The starting design is a 76-residue minibinder against a DNA-directed RNA polymerase from the Asgard group, possibly a single domain of it. All structures and outcomes here are computed predictions, and no binding has been measured.

Target: MTIDSKTTPKRDYNNGNKSTRVCDIVHFYNKQRSNSLQVYVEDPYLKDGRWLTSGAIRMVLTKYGDQQQVNAIKLTFAEATELIFRLQKALSTAIEKEFALQQ

Starting design: MSEVERRMARMRRALRPIIVRVKRDFGLADARVTPDGASLTFPNGLVLYVVFDPDVDFSDAELEEALRIQARDMLQ

This is the structural model for those sequences.
């Protein structure tokens, strides 16, 4: 819990890479280590009749501890749709495995 | 009851008064105990989910400090 003041992503996205944060999860693994998962909508941007940025979903995983590590992935809308479906299936599978262990 | 289940139940009980204080002190729109931690809803509608690892025994002070730091940083 000693590192939490550094974990907050920026709230104002008027910095040239416009995105809107729509999810923020912080998981504390122990008193010194946490991970955050943030999900952003990357704003679409059209210039001169051409898409410079089509809308996308960006997921950012930040690991906090002795040294900060940031990893990001950008998903198309089709990829994000598939991930939602797969996460629902993963959750169902995990629940079934927990019930099986309780038999 | 397993040791993990007992730890999580103790954590959830400890969080109940904590989220009341944190909600009040930071002017949150809502604050709720979740199965593995808490959710804090800010006036702009953004929700922060704070998860505490079930294998770690966090003290009441550590739970409250985590929520207060996260709320403070979110509102800057």

The binder's third strand pairs with a target strand, making backbone hydrogen bonds from Tyr49 and Val51 to target Asp24, Val26 and Phe28. Binder Val50, Phe52, Phe58 and Ala66 gather around target Phe28. On the binder's second helix, Glu62 forms a salt bridge with target Lys31, and the end of the chain reaches target Arg11.

Each design is compared with the reference, the best design so far. Residues belong to the binder unless marked as the target's.

## Design 1: F52R

Phe52, on the pairing strand, rests against target Phe28. Arginine gives a predicted loss, and the binder has no reliable placement. A charged, flexible side chain probably substitutes poorly for contact between aromatic rings.

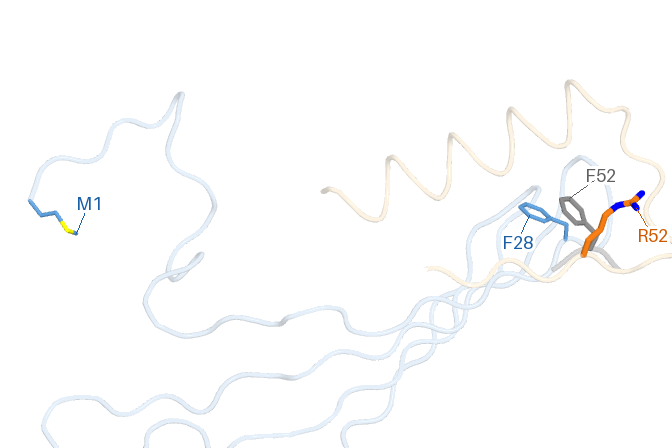
F52R beside target Met1 and Phe28, with the old side chain gray, the new one orange and target residues blue. Throughout, dashed lines are the polar contacts of just the one model drawn; only those that persist from model to model count as bonds in the text.

## Design 2: V51E+D73A

Val51 pairs with the target strand and touches target His27, while the Asp73 backbone bonds to target Arg11. Together the substitutions bring a predicted loss, leaving the pose uncertain. Glutamate suits strands less well than valine, but either change could be responsible.

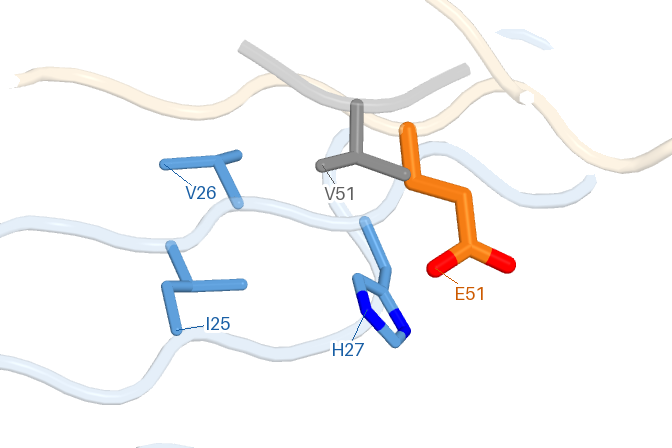
V51E with target Ile25, Val26 and His27.

## Design 3: V50F

Val50 points from the strand toward target Phe28. Phenylalanine yields a predicted gain, and this design becomes the reference. The ring keeps that contact while the pose shifts, adding a backbone bond between Val47 and target Asp24 and shedding some peripheral contacts. Longer strand pairing may explain the benefit.

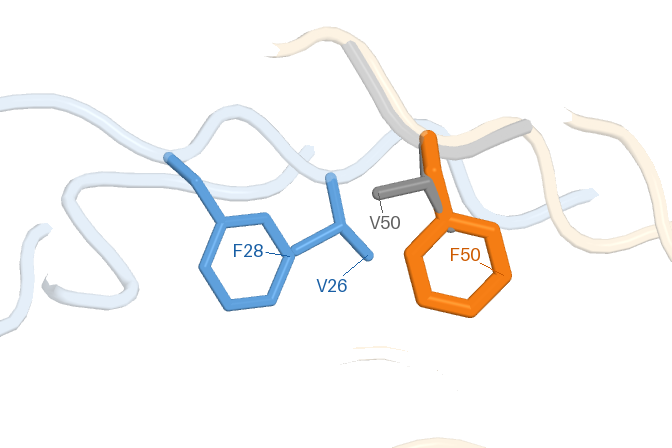
V50F with target Val26 and Phe28.

## Design 4: Y49R+E62N

Tyr49 lies over target Cys23 and Ile25, and Glu62 pairs with target Lys31. The predicted loss is large. No dependable complex emerges, plausibly because a charge arrives on a nonpolar patch just as the salt bridge is removed.

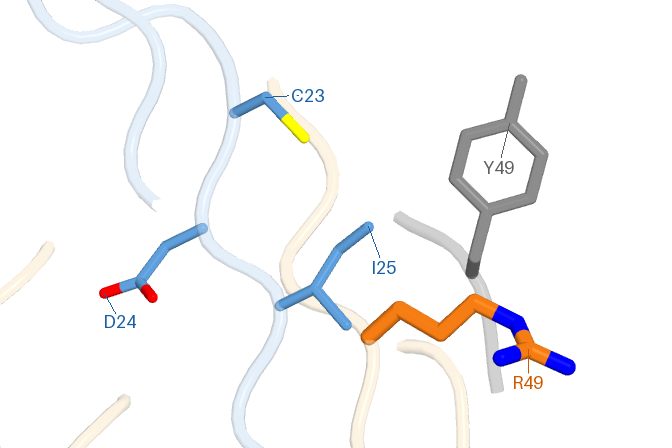
Y49R with target Cys23, Asp24 and Ile25.

## Design 5: L46E

Leu46, early in the strand, touches target Arg21, Val22 and Cys23. The prediction is essentially unchanged, so the reference stays. Glu46 forms a salt bridge with target Arg21, perhaps offset by reduced packing around target Cys23.

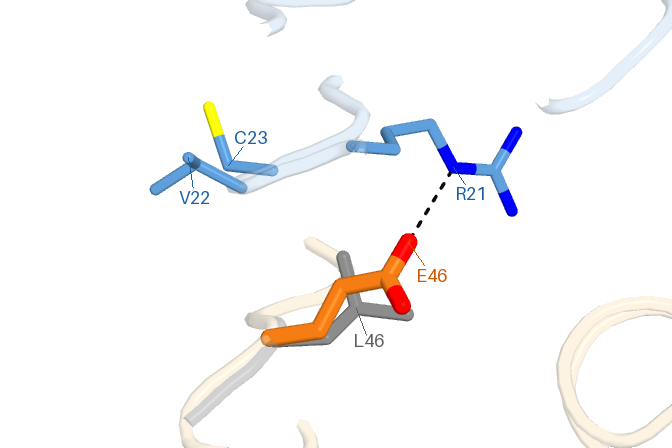
L46E with target Arg21, Val22 and Cys23, the old binder overlaid on the new pose.

## Design 6: A66V

Ala66 faces target Phe28 from the second helix. A predicted loss follows the change to valine, with no settled pose. The branched side chain may be too bulky for this spot.

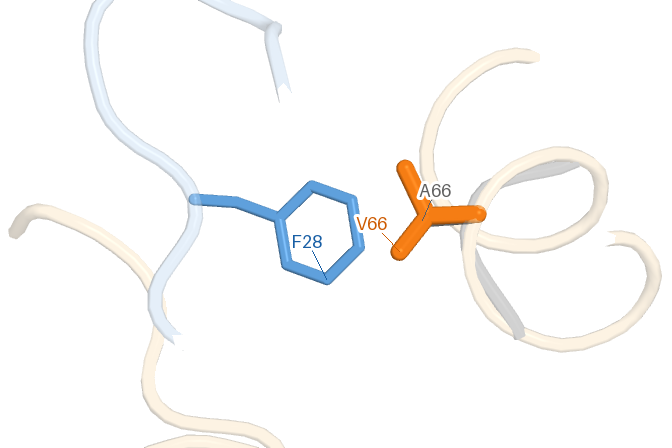
A66V near target Phe28, overlaid on the earlier pose.

## Design 7: F52W

Tryptophan replaces the Phe52 ring that meets target Phe28. This produces a large predicted loss, and the binder cannot be placed with confidence. Since arginine also fares poorly, the site seems to need phenylalanine's size and shape as well as its aromatic character.

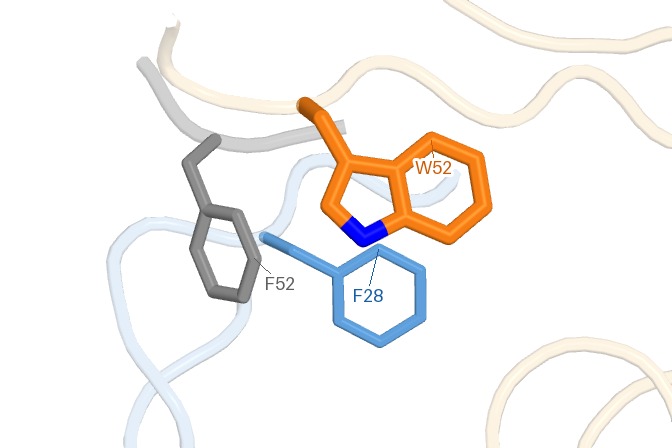
F52W beside target Phe28.

## Design 8: F52M+E62Q

Phe52 contacts target Phe28, and Glu62 complements the charge of target Lys31. Replacing both causes a large predicted loss, without a trustworthy pose. Methionine lacks the ring and glutamine the charge, so either seemingly mild substitution could be costly.

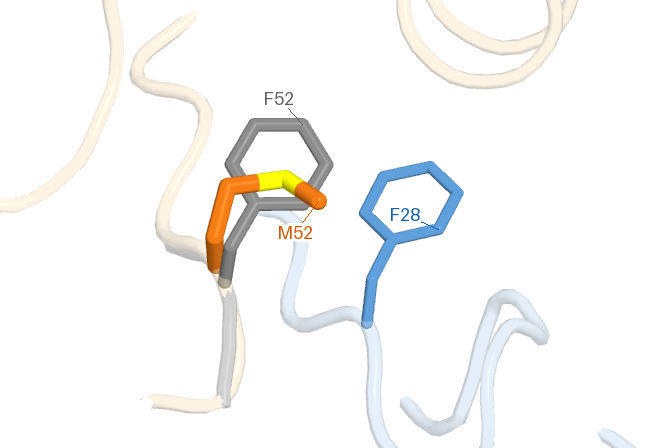
F52M near target Phe28, overlaid on the earlier pose.

## Design 9: Y49G+F50Y

Tyr49 covers target Cys23 and Ile25, while Phe50 meets target Phe28. There is no clear predicted gain or loss, and neither substitution is kept. Gly49 gives up side-chain packing but retains the backbone bonds, and Tyr50 still reaches target Phe28. Backbone pairing may matter more than a large side chain at 49, although Tyr50 could be compensating.

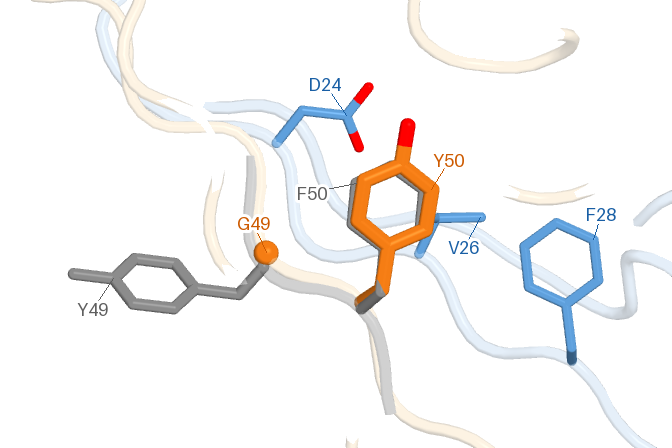
Y49G+F50Y with target Asp24, Val26 and Phe28, the old binder overlaid on the new pose.

## Design 10: L46E+Y49I

Leu46 lies along target Arg21 to Cys23, and Tyr49 against target Cys23 and Ile25. The pair gives a predicted gain and is carried forward. Glu46 touches target Arg21, while Ile49 preserves the backbone bonds and contact with target Ile25. L46E alone is neutral, which points to isoleucine, at least in this pairing. Its branched, nonpolar side chain probably suits the strand.

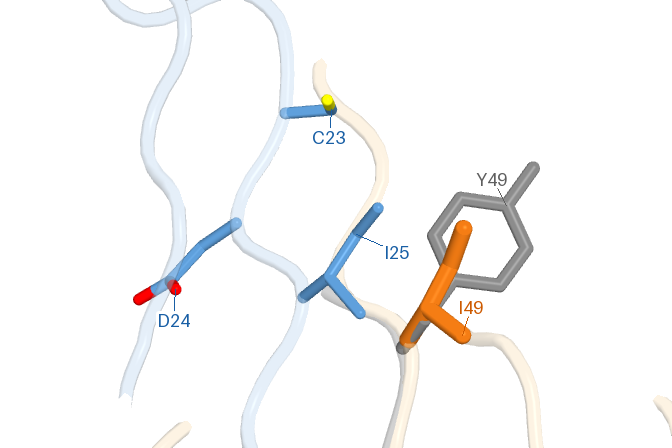
Y49I with target Cys23, Asp24 and Ile25.

## Design 11: E62S

Glu62 both leans on target Lys31 and forms a salt bridge with it. Serine alone brings a large predicted loss and an unresolved pose. Short and neutral, it presumably supplies neither interaction, which also fits the losses in designs carrying asparagine or glutamine here.

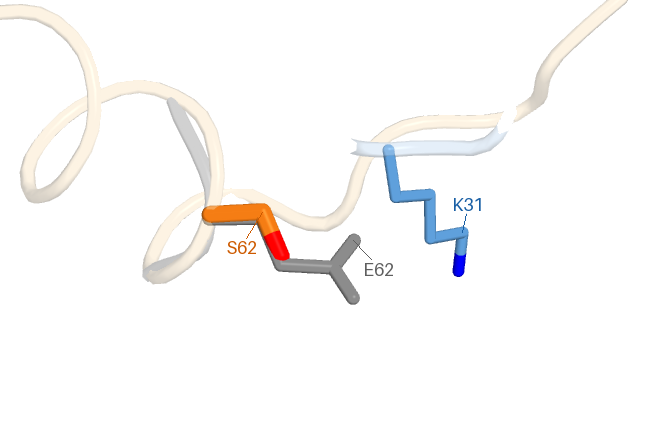
E62S near target Lys31, overlaid on the earlier pose.

## Design 12: F58Y

Phe58, in the loop after the pairing strand, touches target Phe28 and Lys31. Adding a hydroxyl earns a predicted gain and sets a new reference. The pose shifts, and both Tyr58 and Asp53 hydrogen-bond to the backbone of target Asn30. These links appear to outweigh what is lost, including the backbone bond between Asp53 and target Phe28.

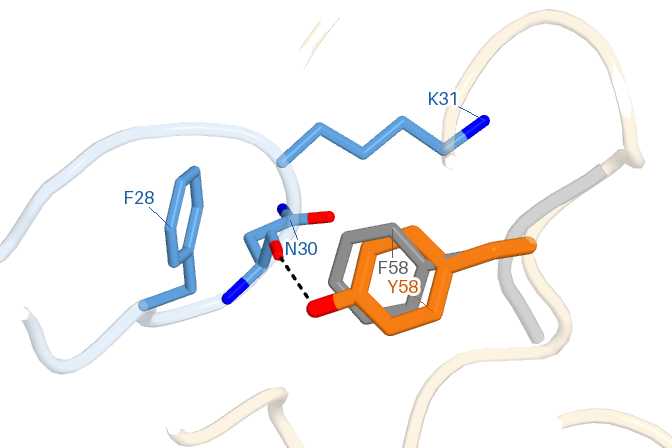
F58Y with target Phe28, Asn30 and Lys31, the old binder overlaid on the new pose.

## Design 13: V51T+L75F

Val51 sits against target His27 within the paired strands, whereas Leu75 on the second helix only grazes target Lys6. The result is a predicted loss. Thr51 keeps valine's contacts and Phe75 finds no lasting partner, so the contacts offer little explanation.

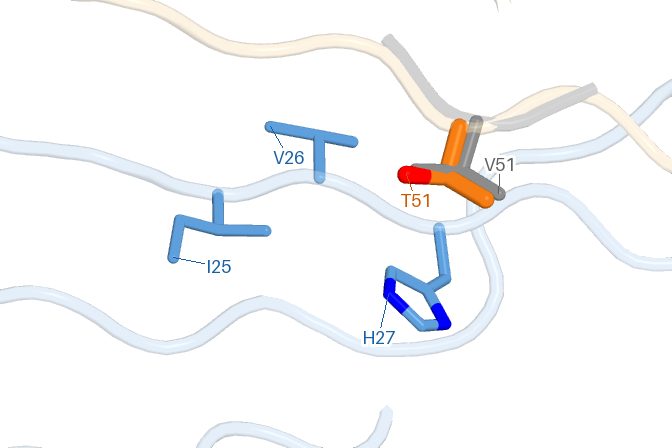
V51T with target Ile25, Val26 and His27.

## Design 14: Q70V

Gln70, on the second helix, just brushes target Arg33. Valine leaves the prediction about level and is not retained. It lightly touches target Val26, Phe28 and Arg33, and Asp73 gains a salt bridge to that arginine. Neither side chain at 70 seems to contribute much here.

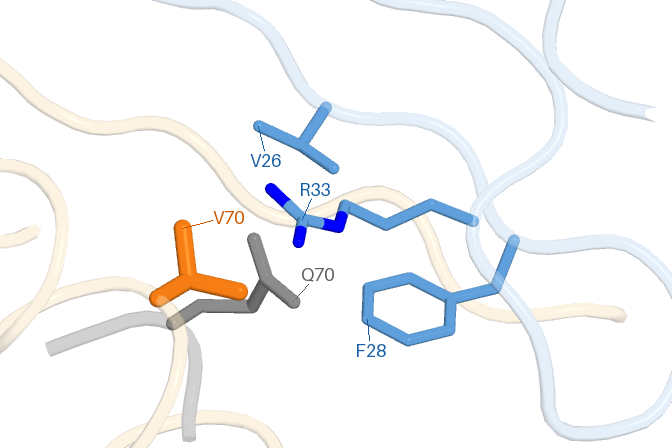
Q70V with target Val26, Phe28 and Arg33.

## Design 15: F26Q+D53Q+E62D

Binder Phe26, in the first helix, has no consistent target contact. Asp53 meets target Tyr29 and Asn30, and Glu62 pairs with target Lys31. The combination suffers a large predicted loss, with no reliable pose. Aspartate may be too short for the salt bridge, but altered loop contacts or a disturbed binder fold are also possible.

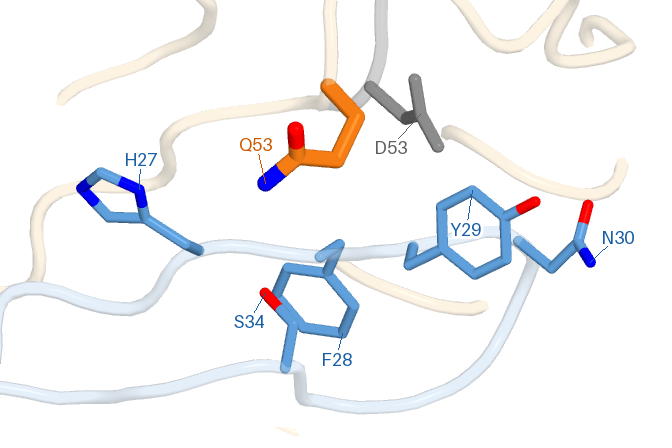
D53Q with target His27, Phe28, Tyr29 and Asn30.

## Design 16: I49V+V51W

Ile49 and Val51 share a face of the strand, touching target Ile25 and His27 respectively. Changing both leads to a predicted loss. Their backbone bonds and packing persist, and Trp51 also reaches target Phe28, so the contacts do not account for the outcome.

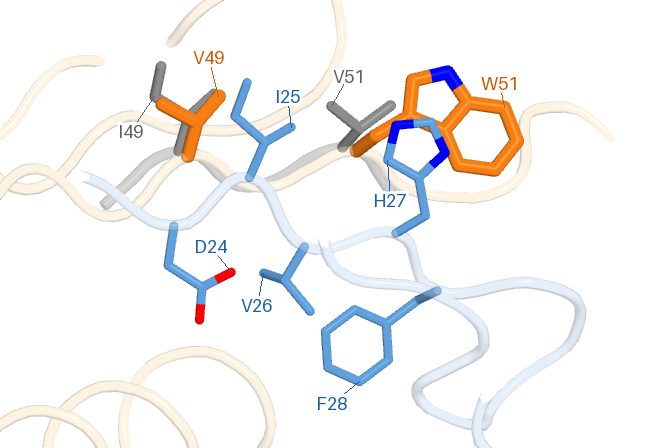
I49V+V51W with target Asp24 through Phe28.

## Design 17: E46Q+F50V+D53H

In the reference, Glu46 forms a salt bridge with target Arg21, Phe50 meets target Phe28, and Asp53 contacts target Tyr29 and Asn30. A predicted gain results, and all three substitutions are kept. Gln46 bonds to the backbone of target Arg21, and Val50 still touches target Phe28. His53 hydrogen-bonds to target His27, lies against it and target Tyr29, and restores the backbone bond to target Phe28. A closer loop fit may help, though no substitution can be credited alone.

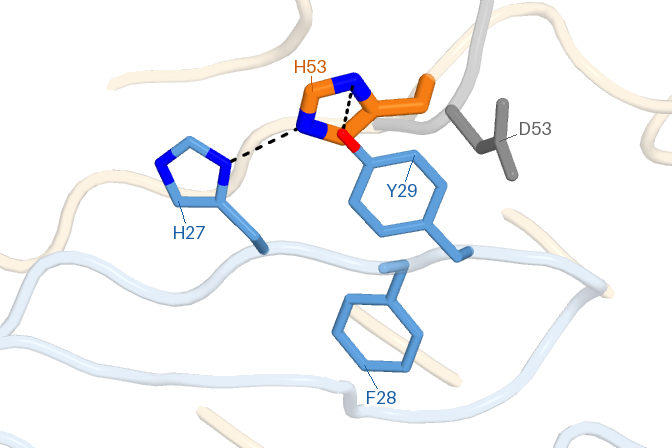
D53H with target His27, Phe28 and Tyr29, the old binder overlaid on the new pose.

## The best design and what the target favors

Design 17 is the best overall. It differs from the start by L46Q+Y49I+D53H+F58Y and shows a large predicted gain over it, with a confidently modelled interface.

Final design: MSEVERRMARMRRALRPIIVRVKRDFGLADARVTPDGASLTFPNGQVLIVVFHPDVDYSDAELEEALRIQARDMLQ

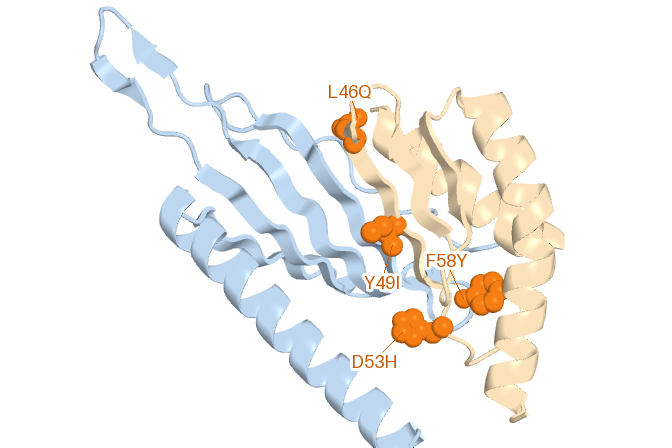
The final complex, with the target pale blue, the binder pale orange and side chains that differ from the start as orange spheres.

The predictions favor a binder strand whose backbone, at positions 47, 49, 51 and 53, pairs along target Val22 to Phe28. Branched, nonpolar Ile49 and Val51 suit target Ile25 and His27. Around target Phe28, they favor phenylalanine at 52 and a small alanine at 66, while 50 accepts valine or an aromatic ring depending on context.

Beyond the strand, the favored side chains are glutamate at 62, facing target Lys31, and loop rings that can hydrogen-bond: Tyr58 and, less certainly, His53. Positions 46 and 70 are more permissive. The predictions argue against arginine or tryptophan at 52, extra bulk at 66, and shortening or neutralizing Glu62. Replacing Val51 also looks unfavorable, though that evidence comes only from combined substitutions.